# Mutating a nanobody against a Dyadobacter DUF5640 domain-containing protein

The target is a DUF5640 domain-containing protein from Dyadobacter: MKQILIILLGFFIISCSGNSQGDSVKNKYVGEWDKVKGKASTLTIYEENDGLFLKYSKGDKYPLKFEKEGNYYSAVTGFGATPLLIENNVLEINGTKYQKR

The starting nanobody, numbered sequentially along its chain: EVQLVESGGGLVQPGGSLRLSCAASGSLSDVIAMAWYRQAPGKGRELVAGITSGGSTKYADSVKGRFTISRDNAKNTLYLQMNSLRPEDTAVYYCAFIKINYRYAGVIVYWGQGTLVTVSS

Folding the sequences together gives this model.
């Protein structure tokens, strides 16, 4: 046994009973997104188990982490995080731009 | 569980080349990224190169242009081609496979045992 399986129970207790604006940020992301230049390149951002996920059309899927200090989400890979930045309903990931369908 | 077996390390002269391999087995669903890390004596473990399941790559500045990460999904094998090796590349190299952990909105990292690369005249 050369691997150590570390299971950390990440339980995000979000007590947002008096504030639903966290849902407002998620709503900007949730949906289907088409690459602005080029065809057949799409992605979906969706909510599952109180978390956000990014799924590309070819099936690869990444958990999203909320970056509180910048009020945005990043895609997490374990060796880095890629910001998902939205401006004027345009999503930008590593210089690639997507428009919400 | 994921089991990882690295191979391809050894002794090489400066300027030489090595190709590291990492054969993966076990439960490989939801692997989102694979990477090579290294640890030199007296130093922390650092990322050398990573590749996402979507094919995007990242390299440490110190190896960019000399090292190439690649994978063979049919064989569940991750590779690191190391060219123009320098004494500073001497380290134990570790393969890592990174899976989604849905329970805490994060990842689980599985490590191999390491393979030693020594660059010395």

All structures and binding outcomes here are computational predictions, not measurements.

## Mutant 1: p.Tyr104Pro

In the starting nanobody, Tyr104 of CDR3 lies against target Ile7 and Leu8. Replacing it with proline is expected to enhance affinity, and this mutant becomes the baseline, the design on which further mutations are made.

Pro104 has no lasting contact with the target, and binder Ile32 loses its contact with target Thr77, so the contacts do not explain the gain. Proline may restrict the loop to a useful shape.

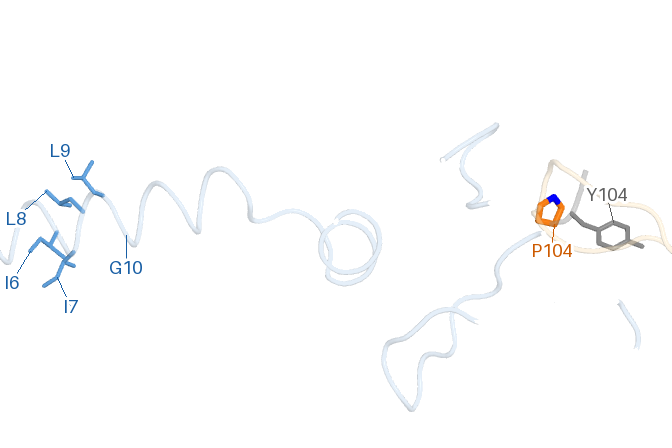
The p.Tyr104Pro site with target Ile6 through Gly10, showing the old side chain in gray, the new one in orange and target residues in blue. Here and below, any dashes link polar atoms that lie close in one sampled model; only those that persist from model to model count as bonds in the text.

## Mutant 2: p.Tyr102Glu

Tyr102, also in CDR3, rests on target Phe53 and Lys61 and hydrogen-bonds to the lysine. Glutamate here is predicted to be harmful, so the baseline stands.

Glu102 forms a salt bridge with Lys61 but gives up the ring's packing and sits near the negatively charged target Glu48. The pose shifts: binder Arg103 gains a hydrogen bond to target Asn49, while binder Lys58 loses one to the backbone of target Phe79. In this setting, lost packing and repulsion may outweigh the salt bridge.

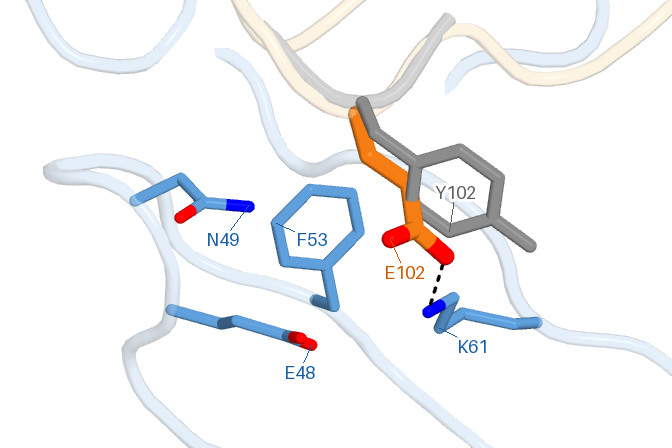
The p.Tyr102Glu site with target Glu48, Asn49, Phe53 and Lys61, the old binder overlaid on the new pose.

## Mutant 3: p.Gly55Leu and p.Tyr102Glu

The same swap of Tyr102, beside target Phe53 and Lys61, now comes with leucine in place of CDR2 Gly55, which has no consistent partner. The pair is expected to enhance affinity greatly, and both mutations join the baseline.

Leu55 settles against target Tyr56, Tyr62 and Thr82, and its backbone hydrogen-bonds to target Asn94. Glu102 makes its salt bridge and this time also packs against Phe53 and Lys61, while binder Ile32 reaches target Asp60. Since the leucine is the only difference from mutant 2, it probably drives the gain by covering aromatic surface that glycine cannot reach.

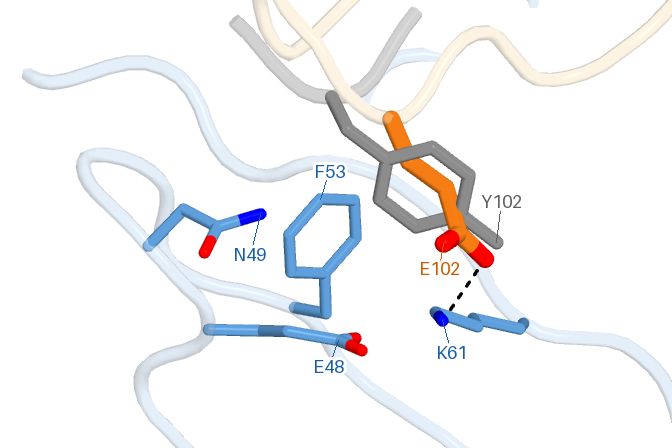
The p.Tyr102Glu site with target Glu48, Asn49, Phe53 and Lys61.

## Mutant 4: p.Gly106Leu

Gly106 in CDR3 only grazes target Pro63. A leucine there is predicted to be very damaging and is not kept.

The larger side chain gets no better hold on Pro63. Binder Ile32 and Gly54 gain backbone hydrogen bonds to target Tyr62 and Tyr56, respectively, but binder Leu55 leaves target Thr82. The loop may need glycine's small size or backbone freedom.

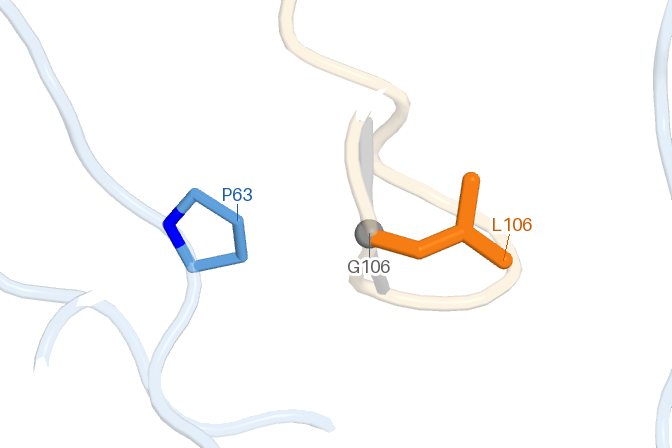
The p.Gly106Leu site beside target Pro63.

## Mutant 5: p.Ser56Ala and p.Ala105Gly

Ser56 in CDR2 brushes target Thr77, Phe79, Thr82 and Asn94, and Ala105 in CDR3 sits on target Phe53. Trimming both is expected to reduce affinity sharply, and neither mutation is retained.

No reliable binding pose emerges. Losing the serine hydroxyl could matter, as could losing the alanine methyl and loosening CDR3, but the effects cannot be separated.

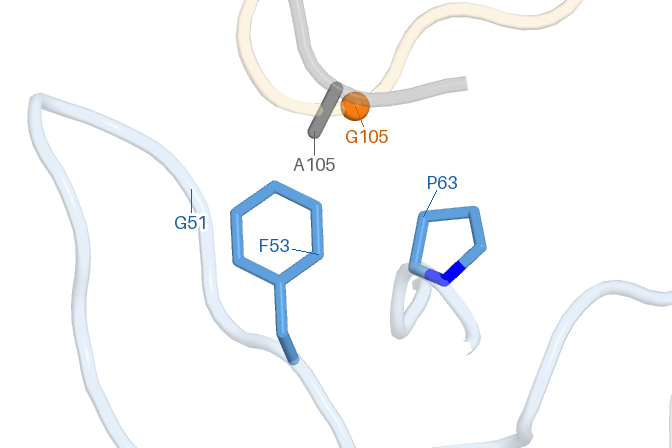
The p.Ala105Gly site with target Gly51, Phe53 and Pro63, the mutant overlaid on the baseline pose.

## Mutant 6: p.Asn101Thr

Asn101 of CDR3 makes only glancing contact with target Phe53. The prediction for threonine is harmful, leaving the baseline unchanged.

Thr101 is just as peripheral, but its neighbors adjust: Glu102 stops packing against target Lys61, and Arg103 leans onto target Asn49. A branched side chain may act indirectly by nudging the loop.

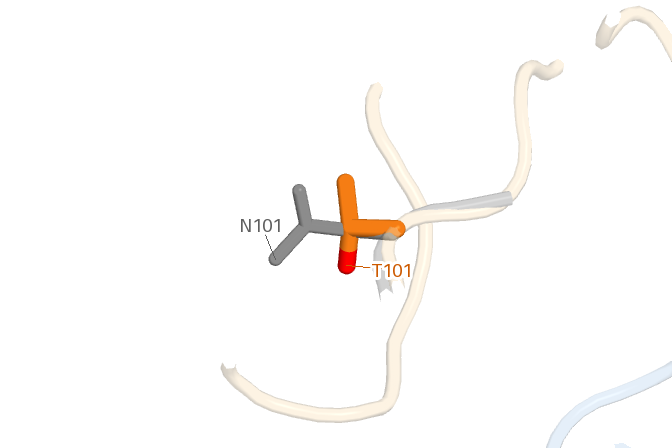
The p.Asn101Thr site, with no target residue near enough to draw.

## Mutant 7: p.Ile100Thr

CDR3 Ile100 nestles among target Phe53, Lys61, Tyr62 and Pro63. Changing it to threonine is predicted to be highly damaging, so isoleucine stays.

Thr100 hydrogen-bonds to the Lys61 backbone, and binder Ala33 picks up target Thr77, but the isoleucine's packing is gone. A polar bond apparently cannot repay the loss of nonpolar bulk on this patch.

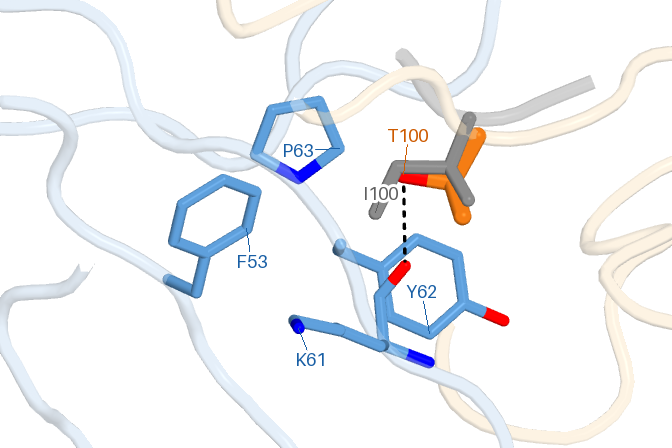
The p.Ile100Thr site with target Phe53, Lys61, Tyr62 and Pro63.

## Mutant 8: p.Glu102Tyr and p.Gly106Ser

In CDR3, Glu102 contacts target Phe53 and pairs with target Lys61, while Gly106 skims target Pro63. Restoring the tyrosine while introducing serine is expected to reduce affinity substantially, and the pair is dropped.

Tyr102 keeps the Phe53 contact and trades the salt bridge for a hydrogen bond, and Ser106 adds no new contact. Binder Ile32, Ala35 and Thr52 lose their packing against target Asp60, Phe79 and Tyr62, respectively. A need for glycine at 106 would fit mutant 4, though either mutation could be responsible.

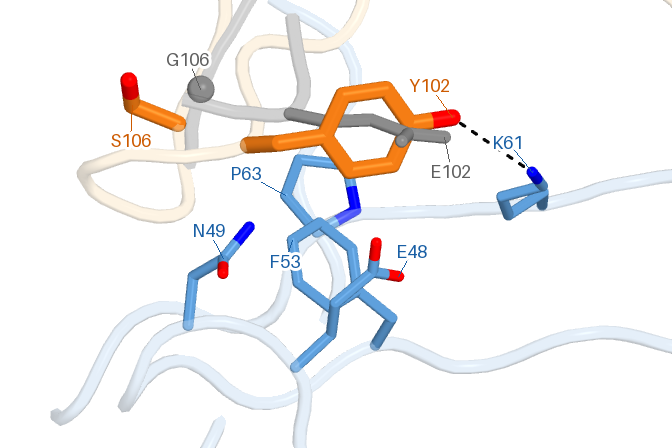
The p.Glu102Tyr and p.Gly106Ser sites with target Glu48, Asn49, Phe53, Lys61 and Pro63.

## Mutant 9: p.Ala35Asn

The methyl group of CDR1 Ala35 meets target Phe79. Asparagine is predicted to be very harmful and is discarded.

The nanobody can no longer be placed with confidence. A larger, polar amide probably fits poorly against the phenyl ring.

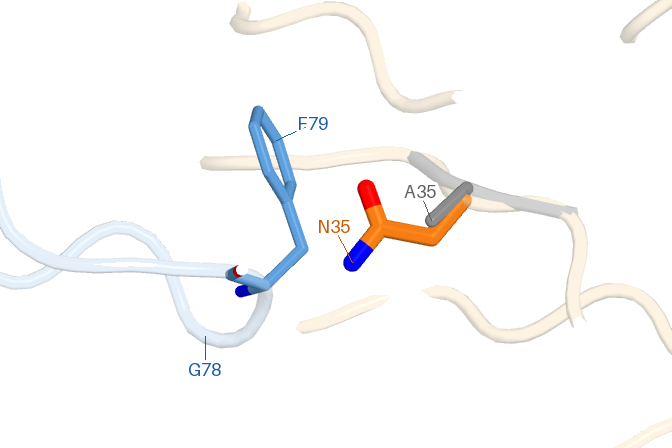
The p.Ala35Asn site with target Gly78 and Phe79, the mutant overlaid on the baseline pose.

## Mutant 10: p.Ala33Tyr and p.Ile100Pro

Ala33 in CDR1 also touches target Phe79, and Ile100 in CDR3 covers target Phe53 and Lys61 through Pro63. Together, these mutations are predicted to be severely damaging, and the baseline holds.

The binding pose is uncertain. Tyrosine might crowd Phe79, and proline might bend CDR3 while sacrificing packing, but neither is tested alone.

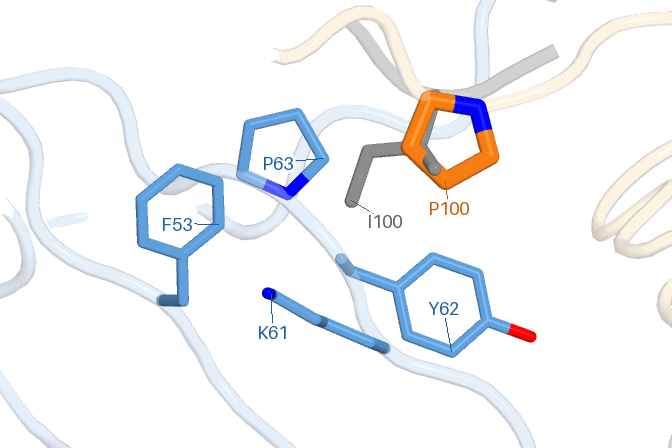
The p.Ile100Pro site with target Phe53, Lys61, Tyr62 and Pro63, the mutant overlaid on the baseline pose.

## Mutant 11: p.Gly50Val

Gly50 of CDR2 lies just within reach of target Phe79. A large reduction in affinity is expected with valine, so glycine remains.

There is no dependable pose to inspect. Plausibly, the absence of a side chain leaves room for the Phe79 ring, and valine intrudes on that space.

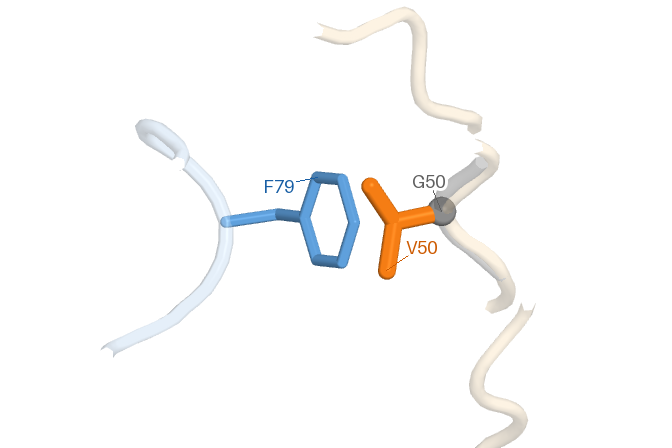
The p.Gly50Val site with target Phe79, the mutant overlaid on the baseline pose.

## Mutant 12: p.Met34Leu and p.Glu102Asp

CDR1 Met34 has marginal contact with target Phe79, while CDR3 Glu102 lies along target Phe53 and Lys61 and forms a salt bridge with the latter. These two conservative swaps are predicted to be harmful together and are not carried forward.

Leu34 remains marginal, and Asp102 keeps the salt bridge but loses the packing. The shorter acid is a reasonable suspect, although an effect of Leu34 on the nanobody's core cannot be excluded.

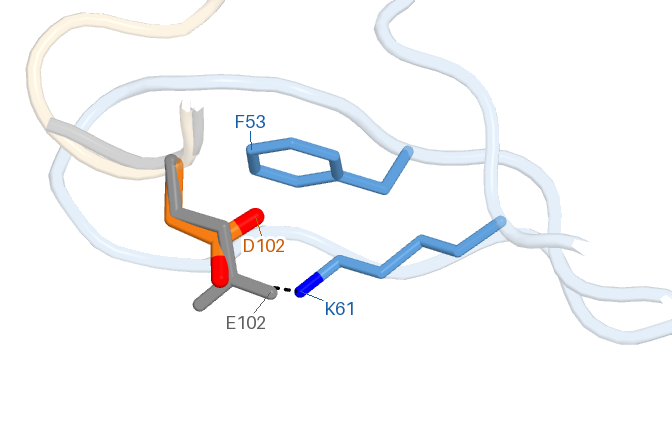
The p.Glu102Asp site with target Phe53 and Lys61, the old binder overlaid on the new pose.

## Mutant 13: p.Ile98Gly

Ile98, early in CDR3, presses against target Gly78. Removing its side chain is expected to reduce affinity greatly, and the mutation is set aside.

The prediction settles on no convincing complex. Glycine probably leaves a gap against this target loop and may also make the base of CDR3 too flexible.

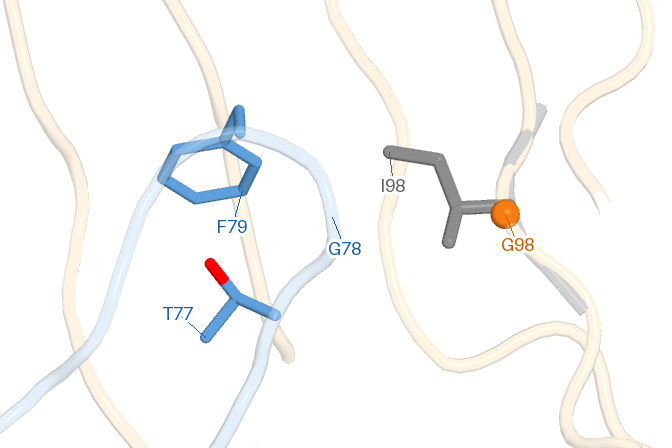
The p.Ile98Gly site with target Thr77, Gly78 and Phe79, the mutant overlaid on the baseline pose.

## Mutant 14: p.Arg103Gly

Arg103 in CDR3 makes only light contact with target Asn49. Glycine at this position is predicted to be very damaging and is rejected.

No trustworthy pose results, which so faint a contact does not explain. Added backbone flexibility is one possible cause.

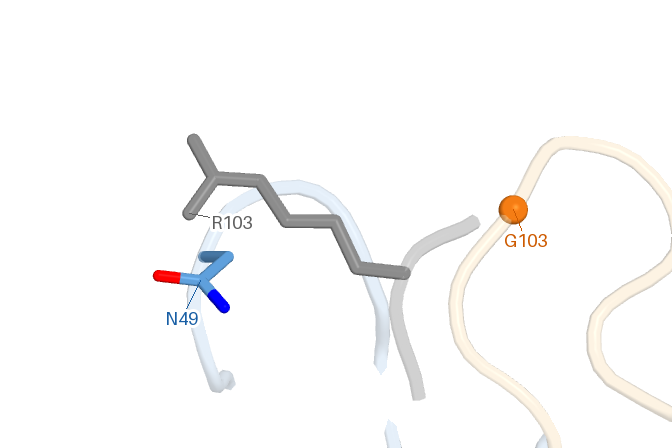
The p.Arg103Gly site with target Asn49, the mutant overlaid on the baseline pose.

## Mutant 15: p.Arg103Ala

The same arginine near target Asn49 now becomes alanine. Affinity is expected to fall, though less than with glycine, and arginine is kept.

Ala103 still grazes Asn49. Taken together, the two mutants suggest that having a side chain helps hold the loop's shape, and that arginine's length or charge adds something more.

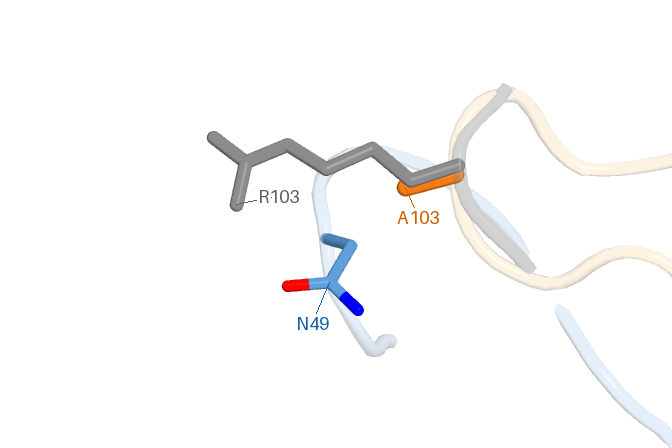
The p.Arg103Ala site beside target Asn49.

## Mutant 16: p.Gly54Asp

In the baseline, CDR2 Gly54 has no persistent contact with the target. Aspartate is predicted to be advantageous, and this mutant becomes the baseline.

Asp54 fits against target Tyr56, Gly59 and Tyr62, with hydrogen bonds to Tyr62 and to the backbone of target Asp60. Elsewhere, binder Arg103 gains packing against target Asn49, and binder Glu102 loses its packing against target Lys61. The new contacts seem to outweigh any repulsion between Asp54 and Asp60.

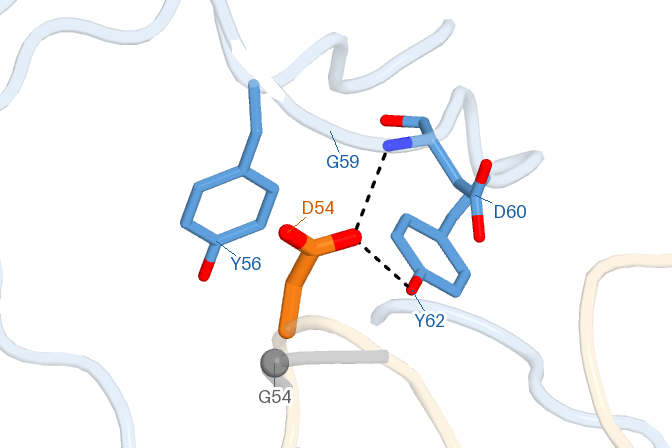
The p.Gly54Asp site with target Tyr56, Gly59, Asp60 and Tyr62, the old binder overlaid on the new pose.

## Mutant 17: p.Asn101Thr

CDR3 Asn101, still at the edge of target Phe53, is changed to threonine with Asp54 now present. The mutation is predicted to be tolerated, with essentially no change, so the baseline keeps asparagine.

Thr101 again only skims Phe53. The contrast with mutant 6 may arise because the packing lost there, between binder Glu102 and target Lys61, is already absent.

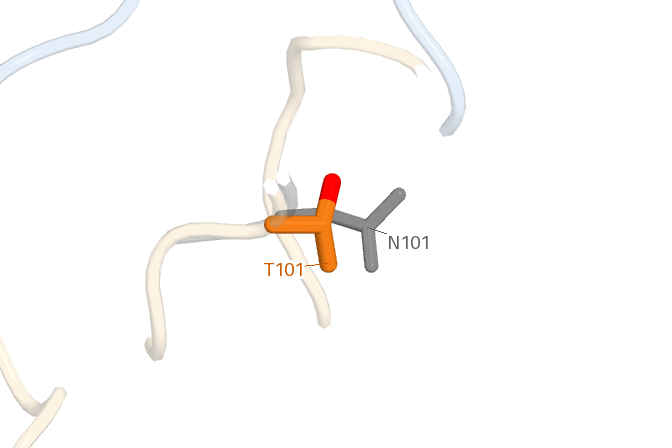
The p.Asn101Thr site, with no target residue close enough to show.

## What the predictions favor

The best design carries p.Gly54Asp, p.Gly55Leu, p.Tyr102Glu and p.Tyr104Pro. Its interface is modelled with confidence, and it is predicted to bind far better than the starting nanobody.

Its sequence is: EVQLVESGGGLVQPGGSLRLSCAASGSLSDVIAMAWYRQAPGKGRELVAGITSDLSTKYADSVKGRFTISRDNAKNTLYLQMNSLRPEDTAVYYCAFIKINERPAGVIVYWGQGTLVTVSS

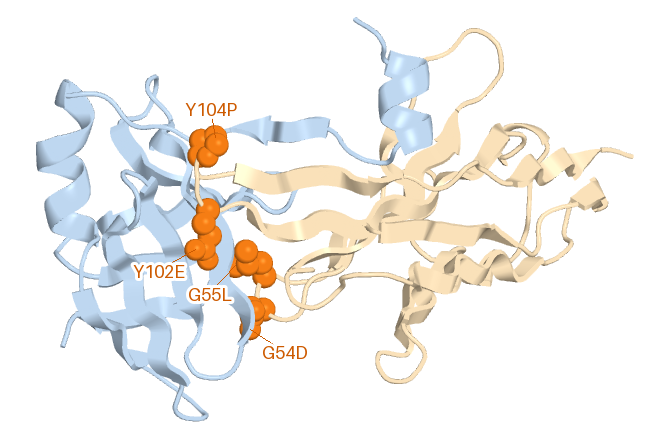
The whole final complex, with the target in pale blue, the binder in pale orange and the side chains that differ from the start as orange spheres.

The predictions favor a binder that covers three aromatic patches. At target Tyr56 and Tyr62, they favor CDR2 side chains that reach the surface: a hydrophobic leucine at 55 and a hydrogen-bonding aspartate at 54.

At target Phe53 and Lys61 through Pro63, they favor nonpolar bulk at binder position 100, with Ala105 alongside. Binder position 102 appears to suit a side chain long enough to touch Phe53 while bonding to Lys61. Glutamate does this with Leu55 present, but is unfavorable without it.

Around target Gly78 and Phe79, they favor binder Ile98 for packing and the small Ala35 and Gly50, probably with Ala33, to leave room for the ring. Away from the main contacts, they prefer binder Arg103, Pro104 and Gly106, perhaps for the shape these give CDR3.

The changes they count against are crowding target Phe79, trading hydrophobic packing for a polar bond at binder position 100, putting glycine at 98 or 103, and adding bulk at 106.